Scientist: What surface does this minibinder cover on the DUF4376 domain-containing protein from Pasteurellaceae?

Target: MAIYYKDGFYNNAYGGFVPESAVEISEEKYVELLEGQANGKRIVTDKNGHPVLADPPQVSIEIQRAEIRTKINAKRDECVDGGAYVPLIDKWVDSDEKGRATLVEIKADFDLNGKDNTYTLICADNTAKTINYEEFKAVWDAVKTLKEQMFENAYMHKILLEQAEDPKDYDWSIGWSKTYKESLNAN

Starting binder: QLSEKKAYDIIQMIDVYLSLRNGYIPKKDVLSFGVDDEFADKLLDYLEKNGGNFDIEEFAKIILQ

A model of the two together, with the target as the first chain:
Amino acid sequence: MAIYYKDGFYNNAYGGFVPESAVEISEEKYVELLEGQANGKRIVTDKNGHPVLADPPQVSIEIQRAEIRTKINAKRDECVDGGAYVPLIDKWVDSDEKGRATLVEIKADFDLNGKDNTYTLICADNTAKTINYEEFKAVWDAVKTLKEQMFENAYMHKILLEQAEDPKDYDWSIGWSKTYKESLNAN
Amino acid sequence: QLSEKKAYDIIQMIDVYLSLRNGYIPKKDVLSFGVDDEFADKLLDYLEKNGGNFDIEEFAKIILQ
């Protein structure tokens, strides 16, 4: 079986595609490259197109932490903006900047015009829900709590990230709320 | 079933949470870390018996036995 390399491995044993400029390598070389990769080396292309093993790029611990913090903050913002489930009304509500601003406007209307009024809220599924003041408080608390919890979860991950001896191995997947979009994919 | 690694990662998050809250955590917040009711009940019982003090290795033994 002939093995060929061009930014990946190919063979022609069964009529498979091989790039025109690919270089042929021995089976012994192929095994060597795979073993090197399993041991933390990278396969790179030399000036003649042949695969060789190289050390991975060196990135300082501080830079690795900064990159992971950026990802943690992005996940936090995705969850904060991704909708809040409100059990009392059995609806998801918008929790993004516009959604939060709408809740502030509704609160101001209740404050100015009385708590015996109702408001028609457009939920995350684009349905209208007429809510009273107690239901509004539940919506308000759900959106507020979501933001507080996601910011705290991100903060806790950053504390543990600072303590991790190897930042690239730190698992920051724990504690994030499901978004509305993700709730639709559960079925 | 939690893997041993995943359980240990969750326990570390709980330790940080407790340090920020002076040893207090409501059950709903324990469940938010992706654990079942049995895990949460064991944690709350442990904290009650130990006055809110939390030892990662001691609790890990309880969960992973």

Colleague: A target helix bearing hydrophobic Met156, Ile159 and Leu160, and a loop bearing Asp171 and Ile174. All structures and outcomes here are computed, not measured.

Scientist: Binder Asp9 touches target Ile174 near Asp171, Gln12 touches target Leu160, and Lys28 grazes target Gln149. Is changing aspartate 9 to glutamine, glutamine 12 to lysine and lysine 28 to glutamate likely to harm binding?

Colleague: No, it is predicted to help, and this becomes the working design. Gln9 hydrogen-bonds to target Tyr170 and the Asp171 backbone, Lys12 keeps the Leu160 contact, and Glu28 has no steady partner. Relieving charge repulsion may contribute, though no substitution is isolated.

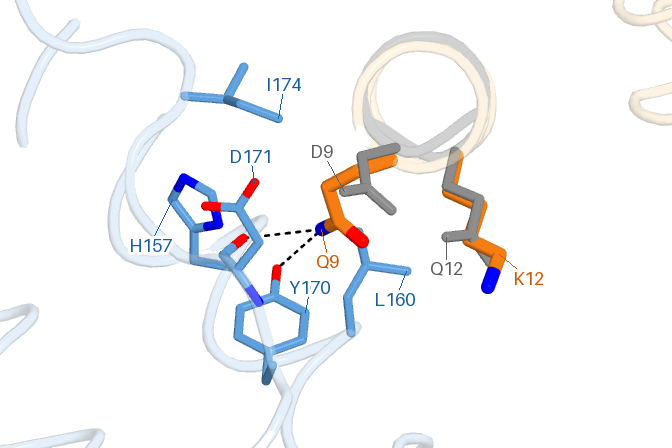
Aspartate 9 to glutamine and glutamine 12 to lysine (old gray, new orange) near target Leu160, Tyr170 and Asp171 (blue). Here and below, any dashes link polar atoms that lie close in one sampled model; some don't hold up in repeat predictions, and the text doesn't count them.

Scientist: Does glutamine 9 to arginine, replacing those hydrogen bonds, make the binder stickier?

Colleague: No, it is predicted to be far less sticky, with no reliable pose. Arginine may be too long here, despite the nearby negative charge.

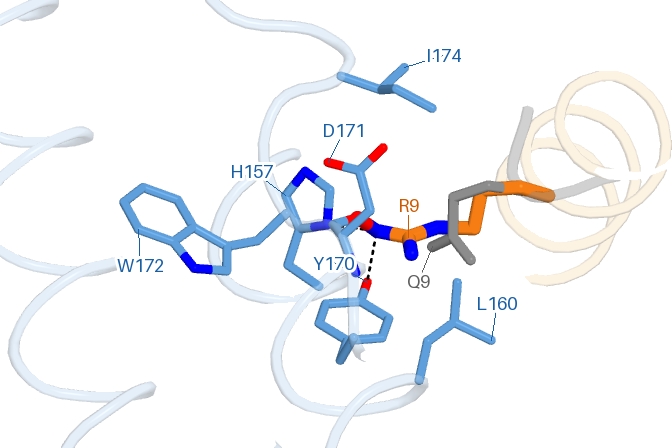
Glutamine 9 to arginine near target Tyr170 and Asp171.

Scientist: Binder Phe33 rests against target Met156 and Ile174. How does phenylalanine 33 to tyrosine change binding?

Colleague: It erodes predicted binding. The ring touches target Ile174 and Gly175 but leaves Met156, perhaps shifting to accommodate its hydroxyl.

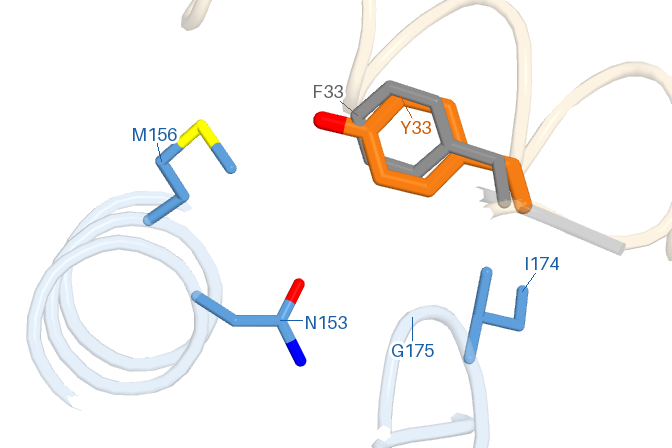
Phenylalanine 33 to tyrosine near target Met156, Ile174 and Gly175.

Scientist: Binder Lys5 grazes target Asp169, and Arg21 forms a salt bridge with target Glu152. Are lysine 5 to arginine, arginine 21 to lysine and phenylalanine 33 to asparagine likely harmful together?

Colleague: Yes, very harmful in the prediction, which finds no dependable pose. Both charges survive, so losing the ring's hydrophobic packing is a plausible but unproven cause.

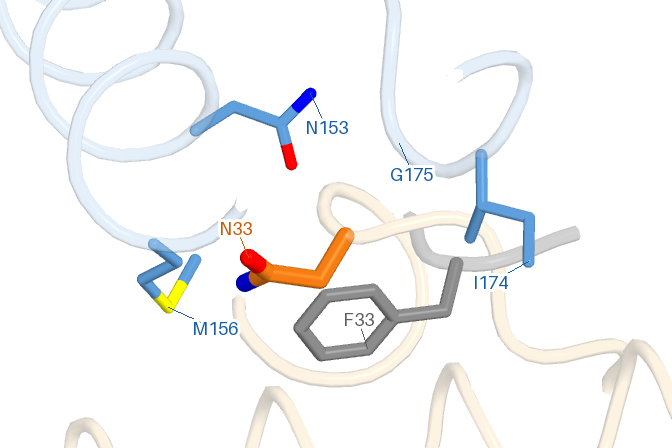
Phenylalanine 33 to asparagine, overlaid on the earlier pose, near target Met156 and Ile174.

Scientist: Does lysine 5 to tyrosine, at that glancing contact, make the binder stickier?

Colleague: No, less sticky, as modelled. Tyr5 only brushes target Asp169 and Asp171, acidic residues that probably prefer lysine's charge.

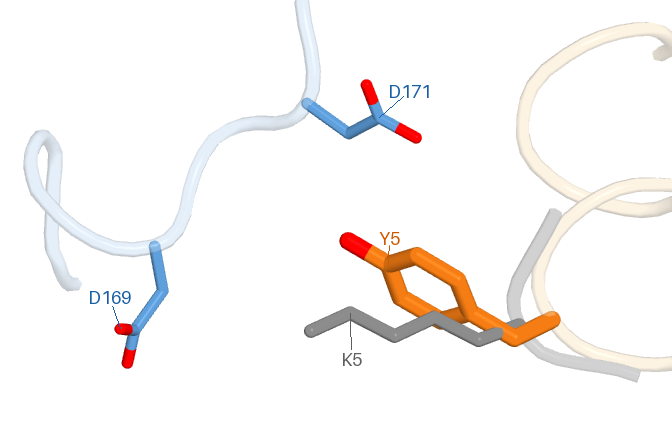
Lysine 5 to tyrosine near target Asp169 and Asp171.

Scientist: Binder Leu20 touches target Tyr155 and Met156. What happens with leucine 20 to phenylalanine, plus glutamine 9 to histidine and arginine 21 to proline at those polar contacts?

Colleague: Predicted binding erodes sharply, leaving no trustworthy pose. Proline cannot keep the salt bridge, but any of the three could be responsible.

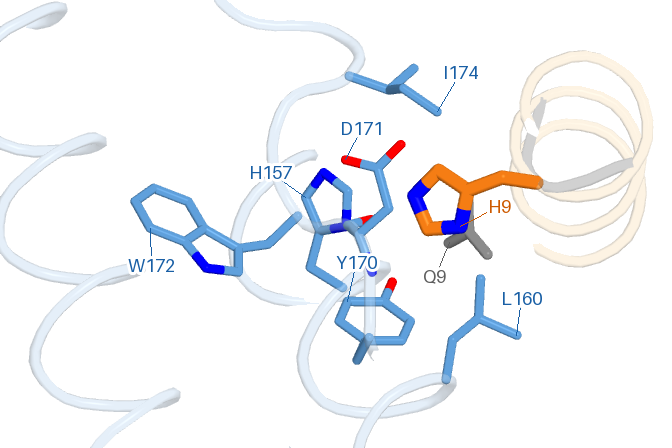
Glutamine 9 to histidine, overlaid on the earlier pose, near target Tyr170 and Asp171.

Scientist: Binder Lys12 and Met13 both touch target Leu160, and Met13 also meets target Met156 and His157. Are lysine 12 to isoleucine and methionine 13 to leucine likely harmful?

Colleague: Yes, the predicted loss is large, and the pose uncertain. Branched side chains may fit poorly where flexible ones sit.

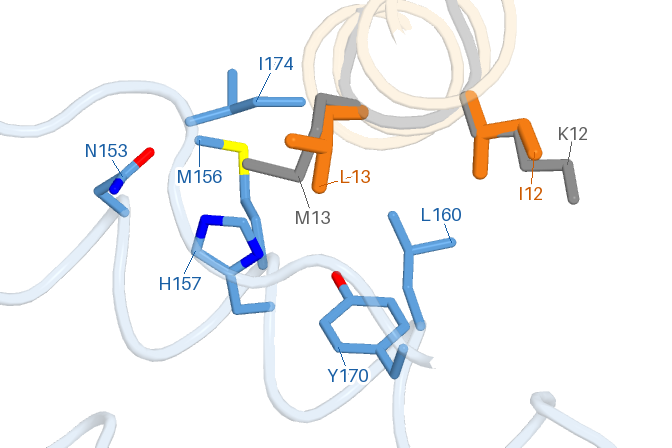
Lysine 12 to isoleucine and methionine 13 to leucine, overlaid on the earlier pose, near target Met156 and Leu160.

Scientist: Binder Val16 contacts target Met156, Ile159 and Leu160. Does valine 16 to methionine, with glutamine 9 to tyrosine and arginine 21 to tyrosine, make it stickier?

Colleague: No, it is computed to be far less sticky, without a convincing pose. Crowding or lost polar contacts could explain it.

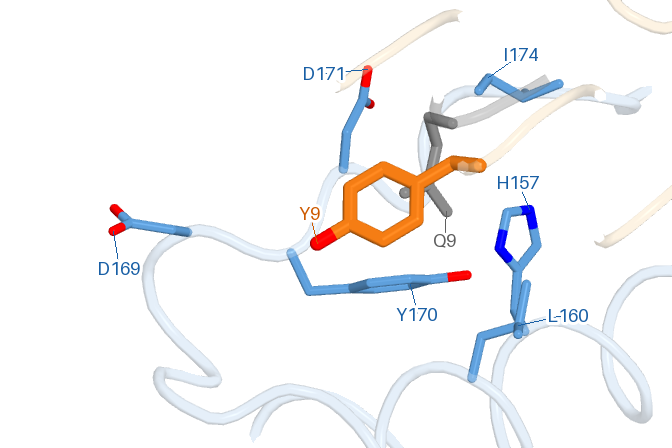
Glutamine 9 to tyrosine near target Tyr170 and Asp171.

Scientist: How do lysine 5 to tyrosine and glutamine 9 to threonine, beside target Asp169 and Tyr170, change binding?

Colleague: They erode it in the model. Tyr5 hydrogen-bonds to the target's Asp169 backbone and touches Asp171, while binder Thr9 and Met13 touch target Ile174. Threonine seems too short for glutamine's hydrogen bonds, though Tyr5 also hurts alone.

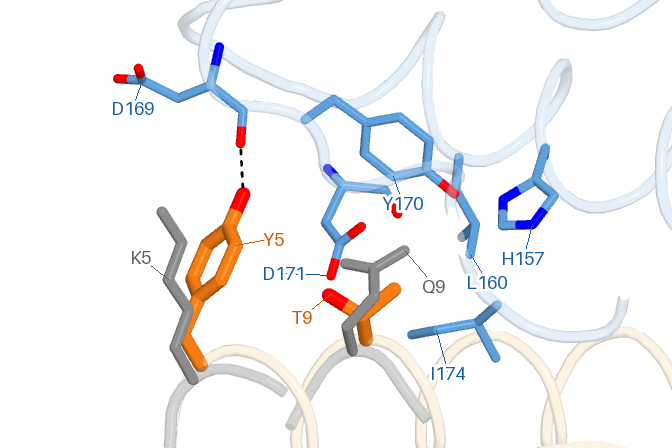
Lysine 5 to tyrosine and glutamine 9 to threonine near target Asp169, Tyr170 and Asp171.

Scientist: Is valine 16 to leucine, on the target's hydrophobic helix face, likely harmful?

Colleague: No, it is predicted to be beneficial, and joins the working design. Leu16 touches the same residues, probably filling the space better. Binder Met13 trades target Leu160 for Ile174, and binder Asp29 gains a hydrogen bond to target Gln149.

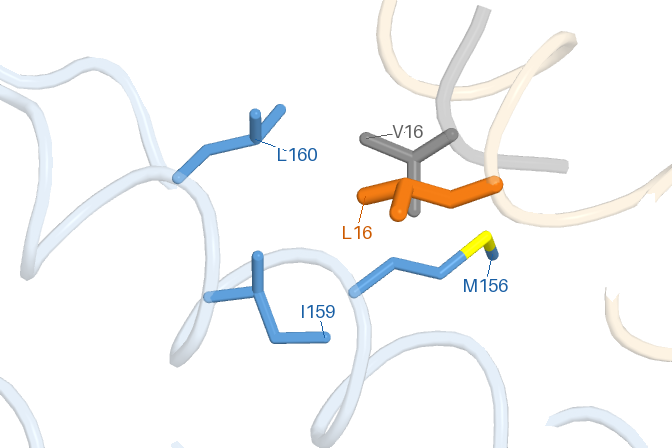
Valine 16 to leucine near target Met156, Ile159 and Leu160.

Scientist: Binder Gln9 and Phe33 both lean on target Ile174. Do glutamine 9 to asparagine and phenylalanine 33 to methionine add stickiness?

Colleague: No, this variant is expected to be far less sticky. Both replacements merely skim the target loop, and Gln9's hydrogen bonds vanish, suggesting that reach and shape matter.

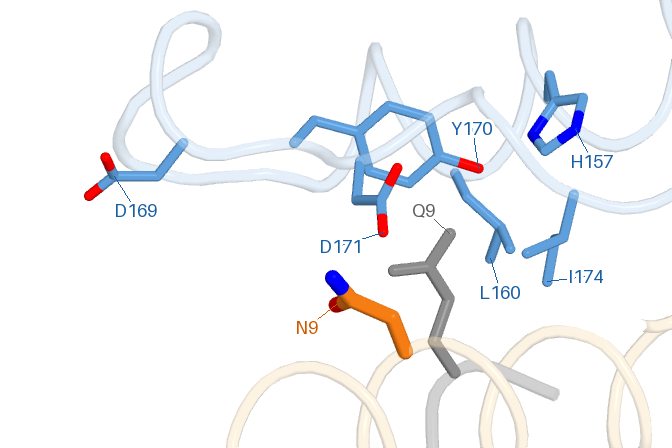
Glutamine 9 to asparagine near target Asp171 and Ile174.

Scientist: Binder Ile10, Met13 and Phe33 all touch target Ile174. How do isoleucine 10 to valine, methionine 13 to leucine and phenylalanine 33 to tyrosine affect binding?

Colleague: They greatly erode predicted binding. Val10 scarcely reaches Ile174 and Tyr33 leaves target Met156, although Leu13 adds target Leu160. Looser packing may compound tyrosine's earlier penalty.

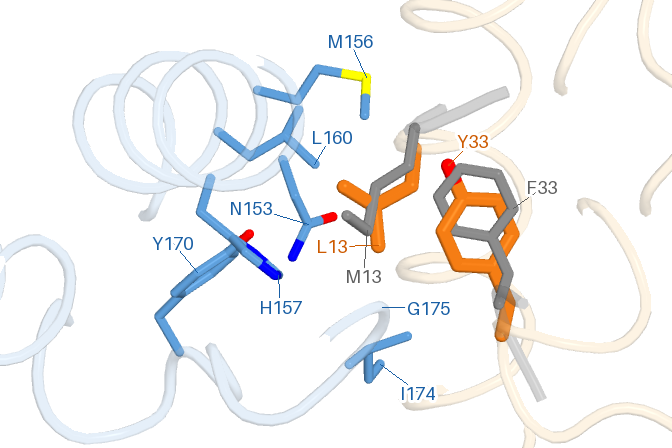
Methionine 13 to leucine and phenylalanine 33 to tyrosine near target Met156 and Ile174.

Scientist: Is leucine 16 to proline, against target Met156, Ile159 and Leu160, likely harmful?

Colleague: Yes, severely so in the prediction, with no credible pose. Proline probably distorts the binder's first helix while removing hydrophobic bulk.

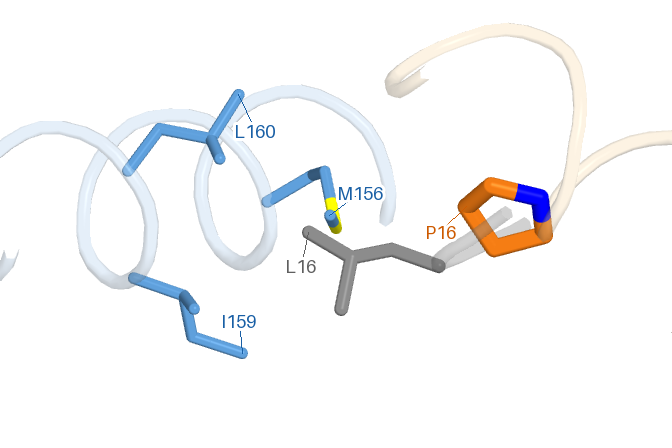
Leucine 16 to proline near target Met156, Ile159 and Leu160.

Scientist: Does lysine 12 to valine, against target Leu160, make the binder stickier?

Colleague: No, far less sticky, as computed. Val12 still touches Leu160, so contacts don't explain it. Lost charge or valine's weaker helix preference might.

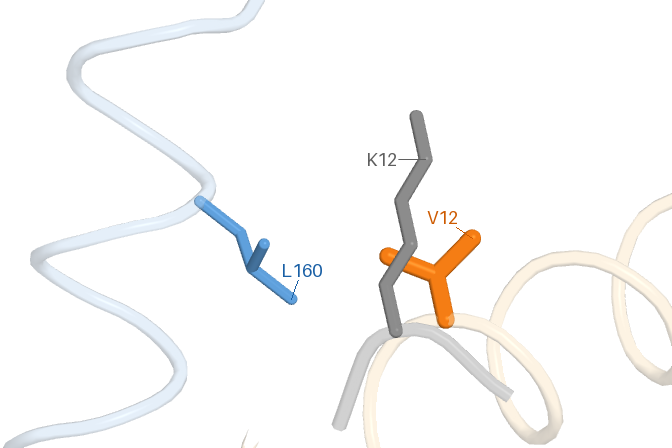
Lysine 12 to valine near target Leu160.

Scientist: Binder Arg21, in a loop, pairs with target Glu152, and Asp29, in the second helix, with target Gln149. How do arginine 21 to histidine and aspartate 29 to arginine change binding?

Colleague: They boost predicted binding, and both are kept. His21 hydrogen-bonds to and rests against Glu152, while Arg29 hydrogen-bonds to target Asn153 and the Gly175 backbone. Binder Met13, Tyr17 and Leu20 gain packing, though Phe33 loses target Met156. Bridging the target's helix and loop may help, but neither substitution is tested alone.

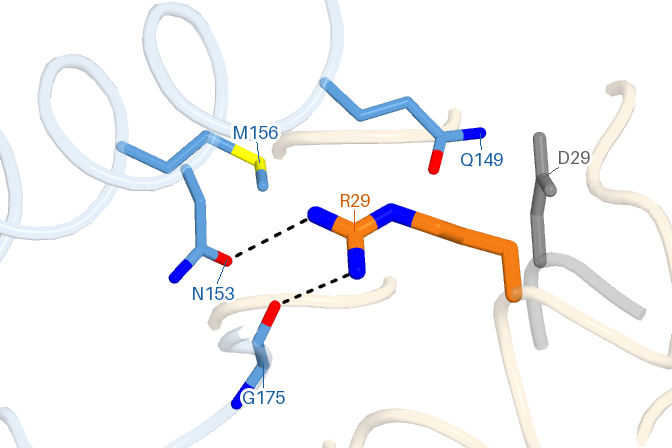
Aspartate 29 to arginine near target Gln149, Asn153 and Gly175.

Scientist: Which variant is best overall?

Colleague: That one, with predicted binding far better than the start. It carries Gln9, Lys12, Leu16, His21, Glu28 and Arg29: QLSEKKAYQIIKMIDLYLSLHNGYIPKERVLSFGVDDEFADKLLDYLEKNGGNFDIEEFAKIILQ

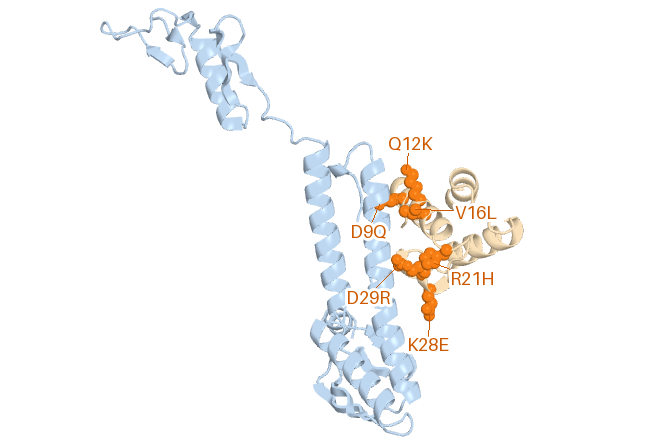
The final complex, with target pale blue, binder pale orange and substituted side chains as orange spheres.

Scientist: What does this target want from a binder?

Colleague: The predictions favor hydrophobic binder residues Met13, Leu16, Tyr17 and Leu20 around target Met156, with Ile10 and Phe33 against target Ile174. Around that core, they favor glutamine at 9 for hydrogen bonding to the target loop, lysine at 5 near target Asp169, lysine at 12 over target Leu160, and His21 together with Arg29 to reach target Glu152, Asn153 and Gly175.

They disfavor proline at binder position 16, valine at 12, arginine at 9, and tyrosine at 5 or 33. Shorter or aromatic residues at 9 and leucine at 13 also fare poorly, though they appear only alongside other substitutions.